# Minibinder against Prp, the ribosomal processing cysteine protease of Proteinivorax

Target (Prp; the chain shown may be one domain of it): MIKVKILKDGKDFSGYVVKGHSRYADRGNDIVCAGASSLTQTTAITLEKKLNLNLNIEVDDEKGYLRVVYPNNLSPLLQESVNLITEHMLIGLKEIEKQYGQYILVNVIEN

Starting binder, 72 residues: SLIELLKDYFKDFFEDFKRIMRRARERGGLSDEQAKEPFEFIRRIGRRALERLRPHLGLDDDEFAELLAAFS

Predicted structure:
Amino acid sequence: MIKVKILKDGKDFSGYVVKGHSRYADRGNDIVCAGASSLTQTTAITLEKKLNLNLNIEVDDEKGYLRVVYPNNLSPLLQESVNLITEHMLIGLKEIEKQYGQYILVNVIEN
Amino acid sequence: SLIELLKDYFKDFFEDFKRIMRRARERGGLSDEQAKEPFEFIRRIGRRALERLRPHLGLDDDEFAELLAAFS
């Protein structure tokens, strides 16, 4: 099962954590894994390369762990763009969870 | 601009998904159920996300239609 935690501080997204591997590896290293990987990887690439954010990225391949932490104190305009890109990722992951809930769990964690 | 950022994001997401699904199909990892039209599934996800975000985008009907066309 893939577990995604999307981190929020007030109204602003502050990062996300992805844990686990597809349990469907032999039959389904497939649309659930593909969708989740594409959304989470493209989000990080977009924030880093198109918005020039300095992301703190932690990877632990043995645990199937990815943690992306956004920088603090973004300008209001830049924070708005970050929020829109992250919101799209969240909505996309929720749509996958809606159809494949036994393979992926998506939660928003608020502080 | 915000519209161009979103277009680029959706384009990159869709291309990355196509690449991953191509590799999975080449390895024979898709089940019969999973061989349905996965690209329409991902397009639907993108369109639904964009529709839910529309109230926050400040786009008129023509601008929004142009953004939706990126999912065609």

Prp is the protease that trims the N-terminal extension from one of the proteins of the large ribosomal subunit. Both the structures and the changes in binding described here were computed, not measured, and whether any of these designs really binds is unknown.

## The site

The binder lay across target helices with its first two helices. In helix 1, L2 and L5 sat near the target's L84, L51 and I85. D8 paired with K50, Y9 and F10 met H88, and F13 and F17 covered the stretch from A34 to T42. Helix 2 ran from P38 and F41, near the target's I31 and Y100, through I45 beside G92, E95 and I96, to A49, R52, L53 and L57 along H88, I91 and L84. The far end of helix 1 came close to the target's R27.

## Helix 1 beside S38 and Q41

Round 1 was D16R. D16, in the middle of helix 1, rested against the target's S38. The mutant is expected to be a stronger binder, so R16 entered the working design. R16 kept the contact with S38 and added packing and a hydrogen bond to Q41. The longer side chain probably helped by reaching this polar neighbor.

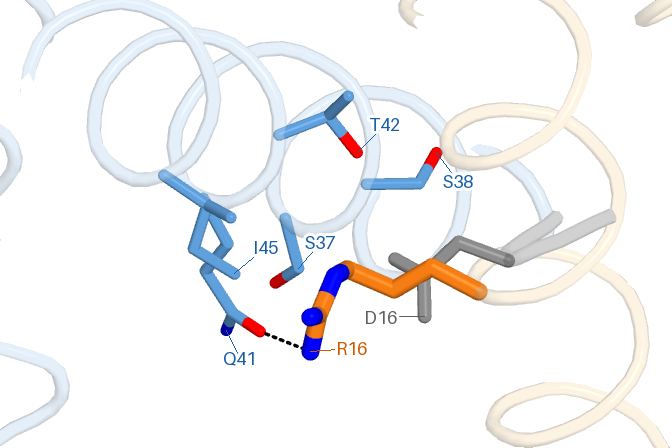
Close-up of D16R, with the old side chain in gray, the new one in orange and the target's S37, S38, Q41, T42 and I45 in blue. In every panel, a dashed line is a polar contact in that particular model; the text counts only contacts that most of the models share.

## Helix 2 over G92, E95 and I96

Round 2 was I45Q. I45, midway along helix 2, packed against the target's G92, E95 and I96. With glutamine there, the binder is predicted to bind more weakly, and I45 stayed. Q45 touched only E95. A polar side chain was likely a poor substitute for a greasy one next to I96.

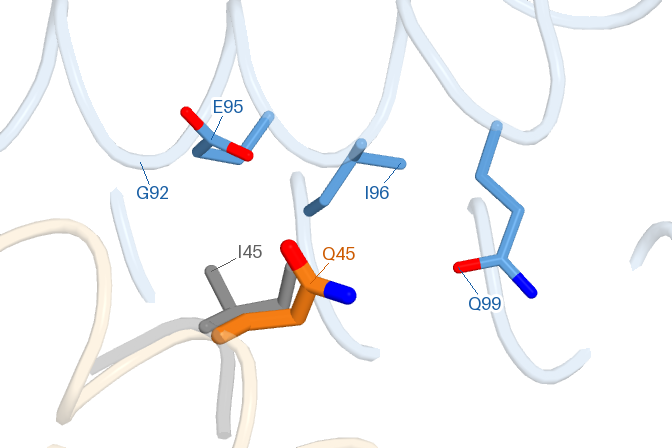
Close-up of I45Q, with the target's G92, E95, I96 and Q99.

Round 3 was R52K, farther along helix 2, where R52 packed on the target's I91 and formed a salt bridge with E95. The lysine version is expected to be a weaker binder, and the working design kept R52. K52 held both the packing and the salt bridge, so the contacts do not explain the loss.

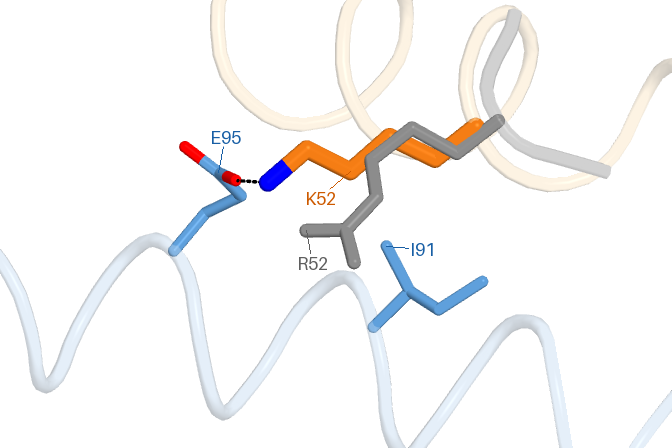
Close-up of R52K, with the target's I91 and E95.

## The center of the two helices

Round 4 was F17M. F17, in helix 1, packed against the target's A34, G35 and S38. This mutant is predicted to bind far more weakly, and it was dropped. The model gave no reliable placement for the changed binder, so its new contacts cannot be read. Methionine is also greasy, which suggests that the aromatic ring itself mattered.

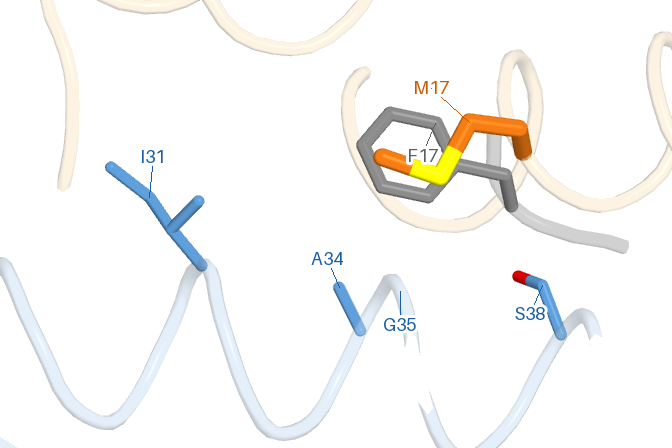
Close-up of F17M, with the target's I31, A34, G35 and S38.

Round 5 was F41D. F41, near the start of helix 2, packed on the target's I31, I96 and Y100. Predicted binding was essentially unchanged, and F41 remained in the working design. D41 touched I31 but lost I96 and Y100. Elsewhere, the binder's Y9 gained a hydrogen bond to the backbone of L39, and F17 reached I31. Those gains may have offset the lost packing, though the contacts do not settle it.

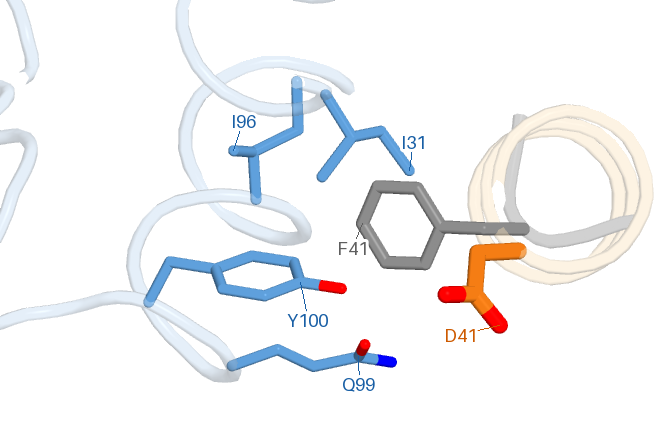
Close-up of F41D, with the target's I31, I96, Q99 and Y100.

Round 6 was I42E, one residue along. I42 had only a marginal contact with the target's G35. The mutant is expected to be a weaker binder, and I42 was kept. E42 made only slight contact with G35 and I96. The binder's E37 gained a salt bridge with the target's R27, while I20, M21 and A24 each lost packing. A charged side chain probably suited this spot, between the target's G35 and I96, less well than a greasy one.

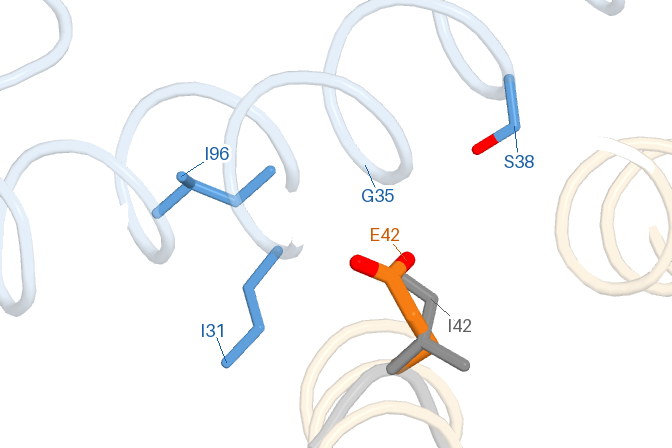
Close-up of I42E, with the target's I31, G35, S38 and I96.

Round 7 was A49K. A49, a small residue in helix 2, packed against the target's H88 and I91. The lysine version is predicted to bind far more weakly, and A49 stayed. No dependable placement came out of the model, so there are no new contacts to report. A long, charged side chain was probably hard to fit where alanine had sat close to the target.

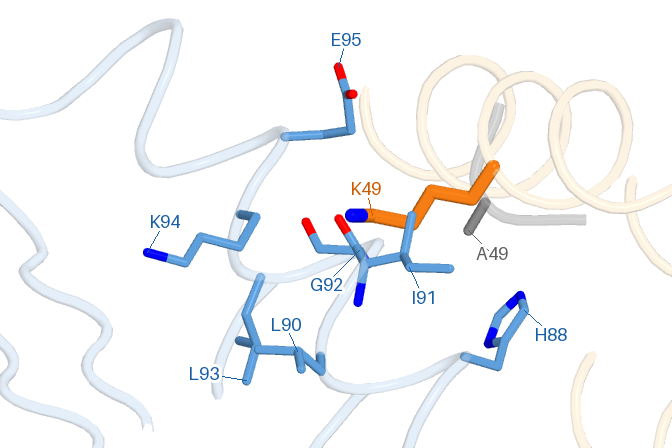
Close-up of A49K, laid onto the earlier design's pose, with the target's H88, L90, I91, G92, L93, K94 and E95.

## The end of helix 1, near D30

Round 8 was G28H. The binder's G28, at the end of helix 1, just grazed the target's R27. This mutant is expected to be a weaker binder, so glycine was retained. H28 did form a hydrogen bond with the target's D30, while I20 lost its packing on S38 and M21 its packing on I31. The contacts do not clearly explain why the new bond failed to help.

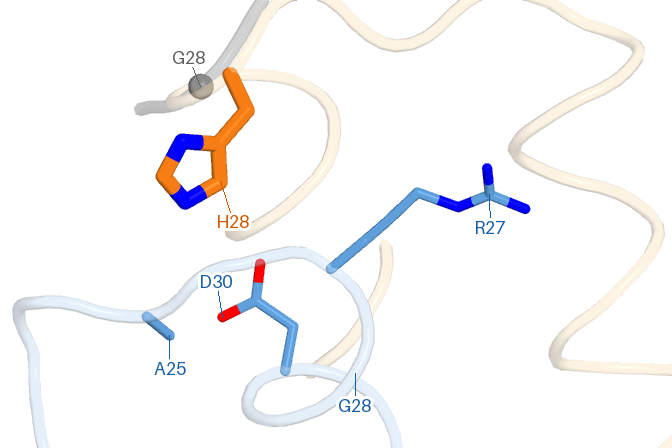
Close-up of G28H, with the target's A25, R27, G28 and D30.

Round 9 returned to helix 2 with I45H. I45 still packed on the target's G92, E95 and I96. With histidine, the binder is predicted to bind far more weakly, and I45 was kept again. The modelled complex was too uncertain to show where H45 went. As with glutamine, a more polar side chain had replaced a greasy one, which is the likeliest reason.

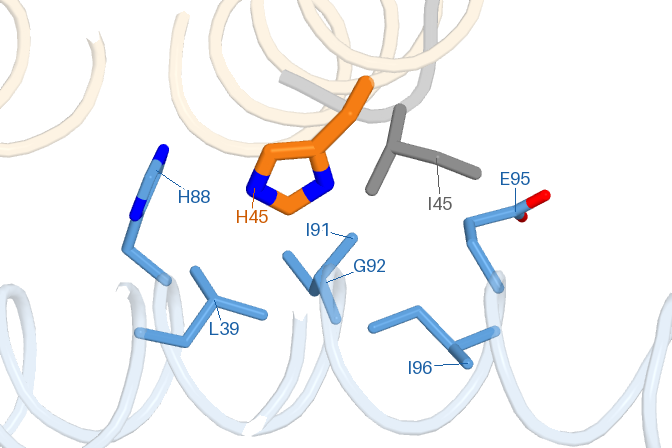
Close-up of I45H, with the target's L39, H88, I91, G92, E95 and I96.

Round 10 was G28R, at the same glycine that grazed the target's R27. The arginine version is expected to be a stronger binder, and R28 joined the working design. R28 formed a salt bridge with the target's D30 and hydrogen bonds to the backbone of A25 and D26. A long, positively charged side chain probably suited this acidic spot better than histidine, which is shorter and often neutral.

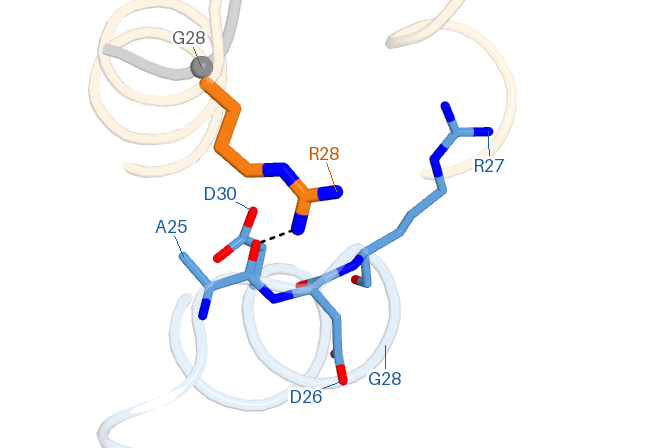
Close-up of G28R, with the target's A25, D26, R27, G28 and D30.

## The K50 end and the L84 edge

Round 11 combined D8V/Y9R/F17M, all in helix 1. D8 packed on the target's K50 and formed a salt bridge with it. Y9 packed on T42, T43, T46, I85 and H88 and hydrogen bonded to T43, and F17 packed on A34 and G35. The triple mutant is predicted to bind far more weakly, and none of it was carried forward. The model found no trustworthy placement. F17M had already done badly alone, so the shares of D8V and Y9R cannot be separated, though valine cannot pair with K50 as aspartate did.

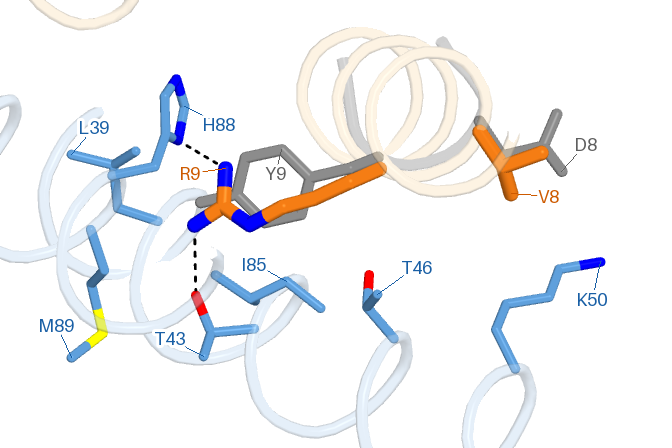
Close-up of D8V and Y9R, with the target's L39, T43, T46, K50, I85, H88 and M89.

Round 12 was H56K, near the end of helix 2, where H56 only brushed the target's L84. The mutant is predicted to bind more tightly, and K56 became part of the working design. K56 packed on E87 and formed a salt bridge with it. That pairing of opposite charges is the likely reason. Nearby, the backbone of the binder's G46 gained a hydrogen bond to H88, while L53 lost its packing on I91.

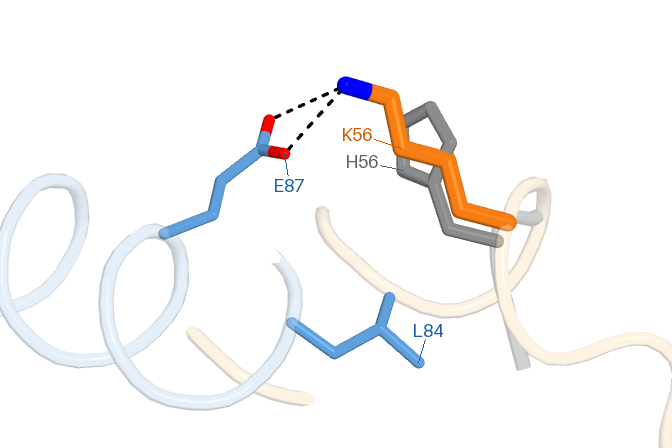
Close-up of H56K, with the target's L84 and E87.

## F17 and the H88 contact

Round 13 was F17V. F17 packed on the target's A34 and G35. The valine version is expected to be a weaker binder, and F17 stayed in place. V17 had only a faint contact with S38, although the binder's I42 now packed on A34 and G35. Like methionine, valine is greasy but lacks an aromatic ring, and that shared lack may explain the loss.

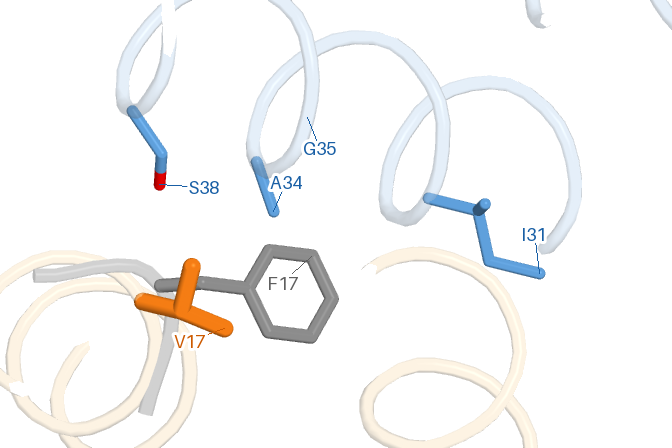
Close-up of F17V, with the target's I31, A34, G35 and S38.

Round 14 combined R25K/P38A/G46N. R25, in helix 1, had no lasting contact with the target. P38, at the start of helix 2, packed on I31, and the backbone of G46 hydrogen bonded to H88. The triple mutant is predicted to bind more tightly, and all three mutations went into the working design. K25 also lacked a lasting contact, A38 packed on I31, and the side chain of N46 hydrogen bonded to H88. The N46 bond may have helped, but nothing here separates the three.

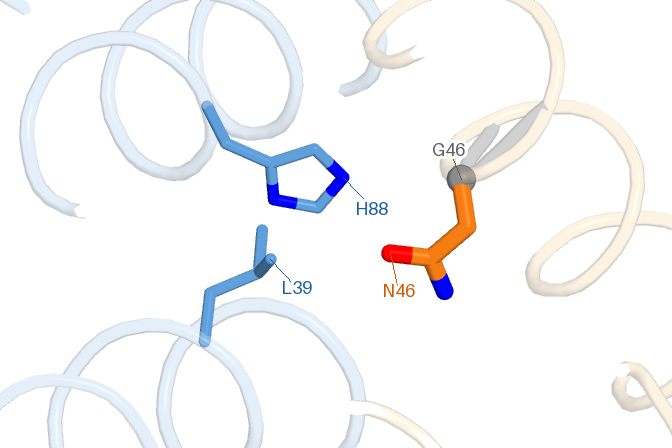
Close-up of G46N, with the target's L39 and H88.

Round 15 was N46R, at the residue whose side chain now hydrogen bonded to the target's H88. The arginine version is expected to be a far weaker binder, and N46 was kept. R46 had only a glancing contact with H88, and K56 lost its packing on L84. Arginine is larger and charged, which probably made it a poor fit here.

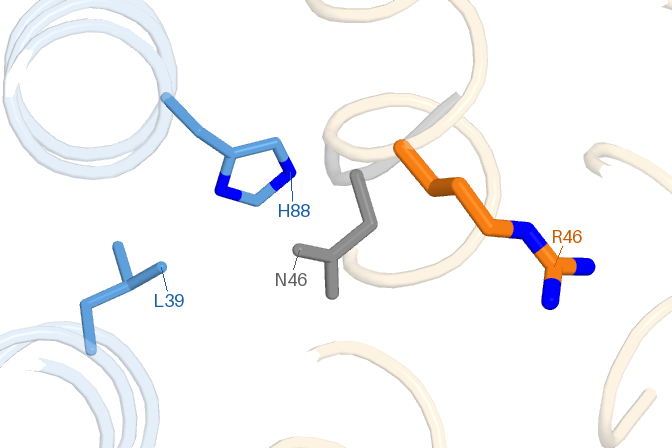
Close-up of N46R, with the target's L39 and H88.

## Across both helices

Round 16 combined F13A/L50I/R52E. F13 packed on the target's S38, L39 and T42, L50 only skimmed H88, and R52 packed on I91. The triple mutant is predicted to bind far more weakly, and the working design did not change. A13 kept only T42, I50 had no lasting contact, and E52 packed on I91 but put its negative charge near E95. Lost aromatic packing and like charges could both have hurt, but their shares are unknown.

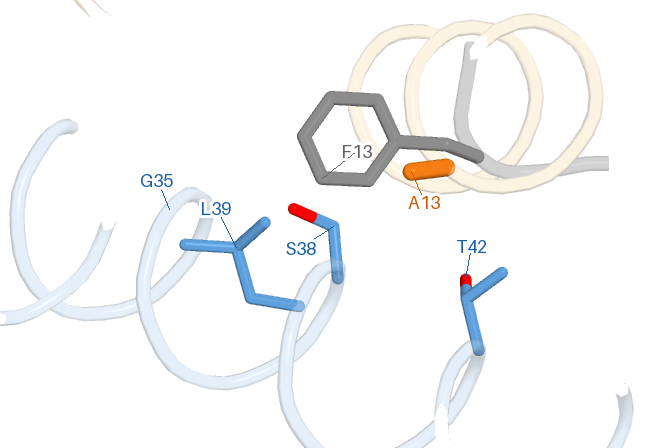
Close-up of F13A, with the target's G35, S38, L39 and T42.

Round 17 was L57V, near the end of helix 2, where L57 packed on the target's L84. The mutant is expected to bind about as well as before, and leucine was kept. V57 also packed on L84, while the neighboring K56 lost packing on L84 and E87. Swapping one greasy side chain for another may have preserved enough of the contact.

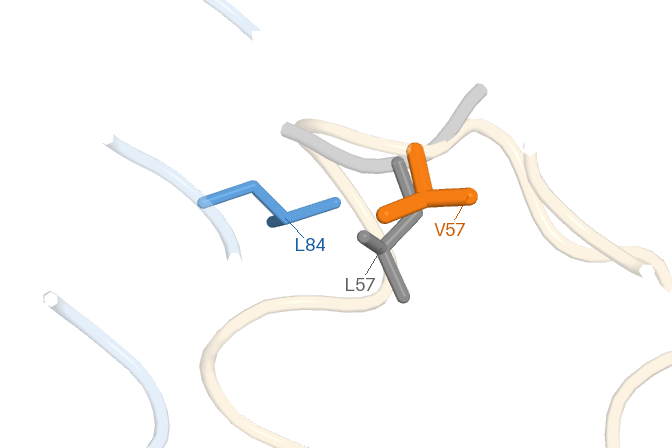
Close-up of L57V, with the target's L84.

Round 18 combined R28H/I42M/A49L. R28 formed a salt bridge with the target's D30, packed on A25 and D30, and hydrogen bonded to the backbone of Y24. I42 lightly touched G35 and I96, and A49 packed on H88 and I91. This combination is predicted to bind far more weakly, and it was set aside. H28 scarcely met Y24, M42 packed on G35 and I96, and L49 packed on H88 and I91. Losing the salt bridge with D30 is a plausible cause, but the mutations were not tested apart.

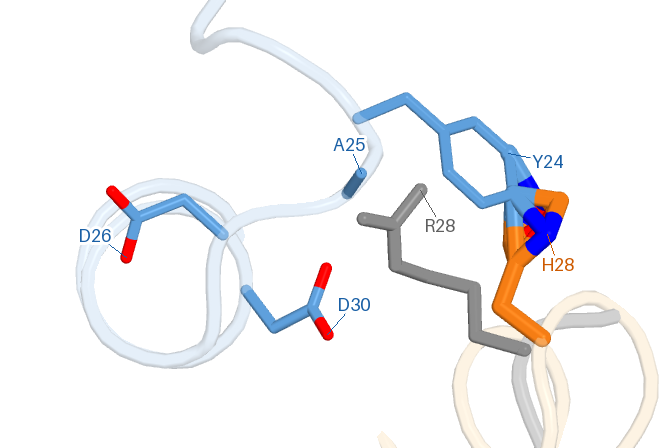
Close-up of R28H, with the target's Y24, A25, D26 and D30.

Round 19 combined R16A/R48K/L50F. R16 packed on the target's S38 and Q41 and hydrogen bonded to Q41, R48 formed a salt bridge with E95, and L50 skimmed H88. The triple mutant is expected to be a far weaker binder, and the working design kept R16, R48 and L50. A16 made only faint contact with S38 and T42, K48 kept the salt bridge, and F50 packed on H88. Alanine cannot replace the hydrogen bond to Q41, which may account for part of the loss.

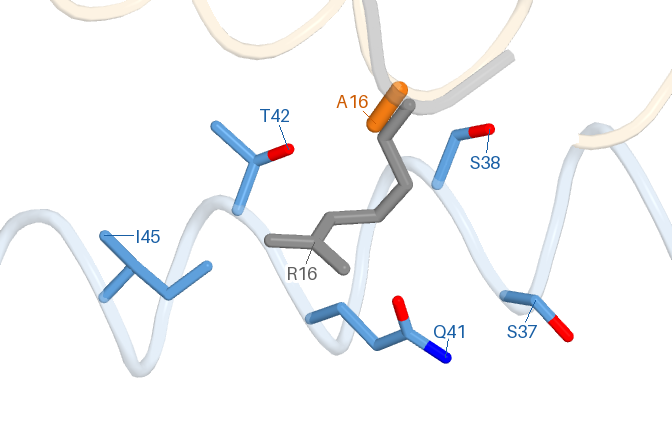
Close-up of R16A, with the target's S37, S38, Q41, T42 and I45.

## The final design

The best design overall was the working design from round 14, which carries D16R/R25K/G28R/P38A/G46N/H56K. It is predicted to bind far more tightly than the starting binder.

Final binder: SLIELLKDYFKDFFERFKRIMRRAKERRGLSDEQAKEAFEFIRRINRRALERLRPKLGLDDDEFAELLAAFS

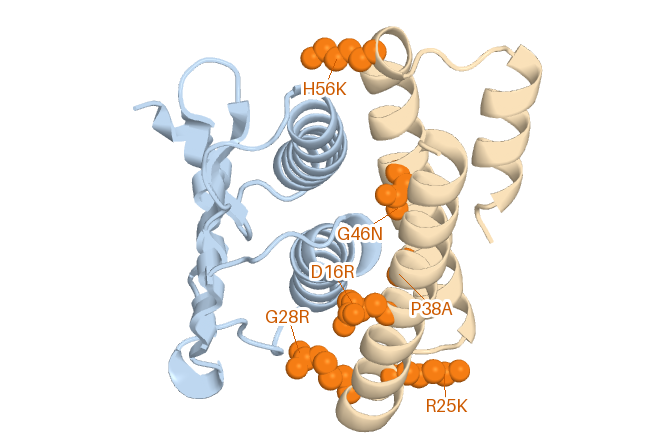
The whole final complex, with the target in pale blue, the binder in pale orange and the side chains that differ from the start shown as orange spheres.

## What this target wants from a binder

The predictions favor greasy side chains at the center of the interface. Position 17 wants phenylalanine against the target's A34, G35 and S38, since methionine and valine both did worse. Position 45 wants isoleucine beside G92 and I96, and polar replacements are best avoided. Position 42 favors isoleucine over glutamate. Position 57 sits on L84, where leucine and valine came out about equal. Position 41 was more tolerant, as aspartate cost nothing clear.

Around that center, the predictions favor charged or polar side chains that match their neighbors. Arginine at 28 suits the target's D30, lysine at 56 suits E87, and arginine at 16 suits S38 and Q41. At 52, arginine was favored over lysine for reasons the contacts do not show. Glutamate at 52 also came with a large loss, but only in combination.

Close to H88, fit seems to matter. Position 49 favors alanine: lysine did far worse alone, and leucine was tried only in a losing combination. Position 46 accepted asparagine as part of a winning set but not arginine.

Other lessons are less certain. D8, Y9 and F13 make broad or charge-matched contacts that look worth keeping, but they were changed only alongside other residues. The same caution applies to K25 and A38, whose own contributions remain unknown.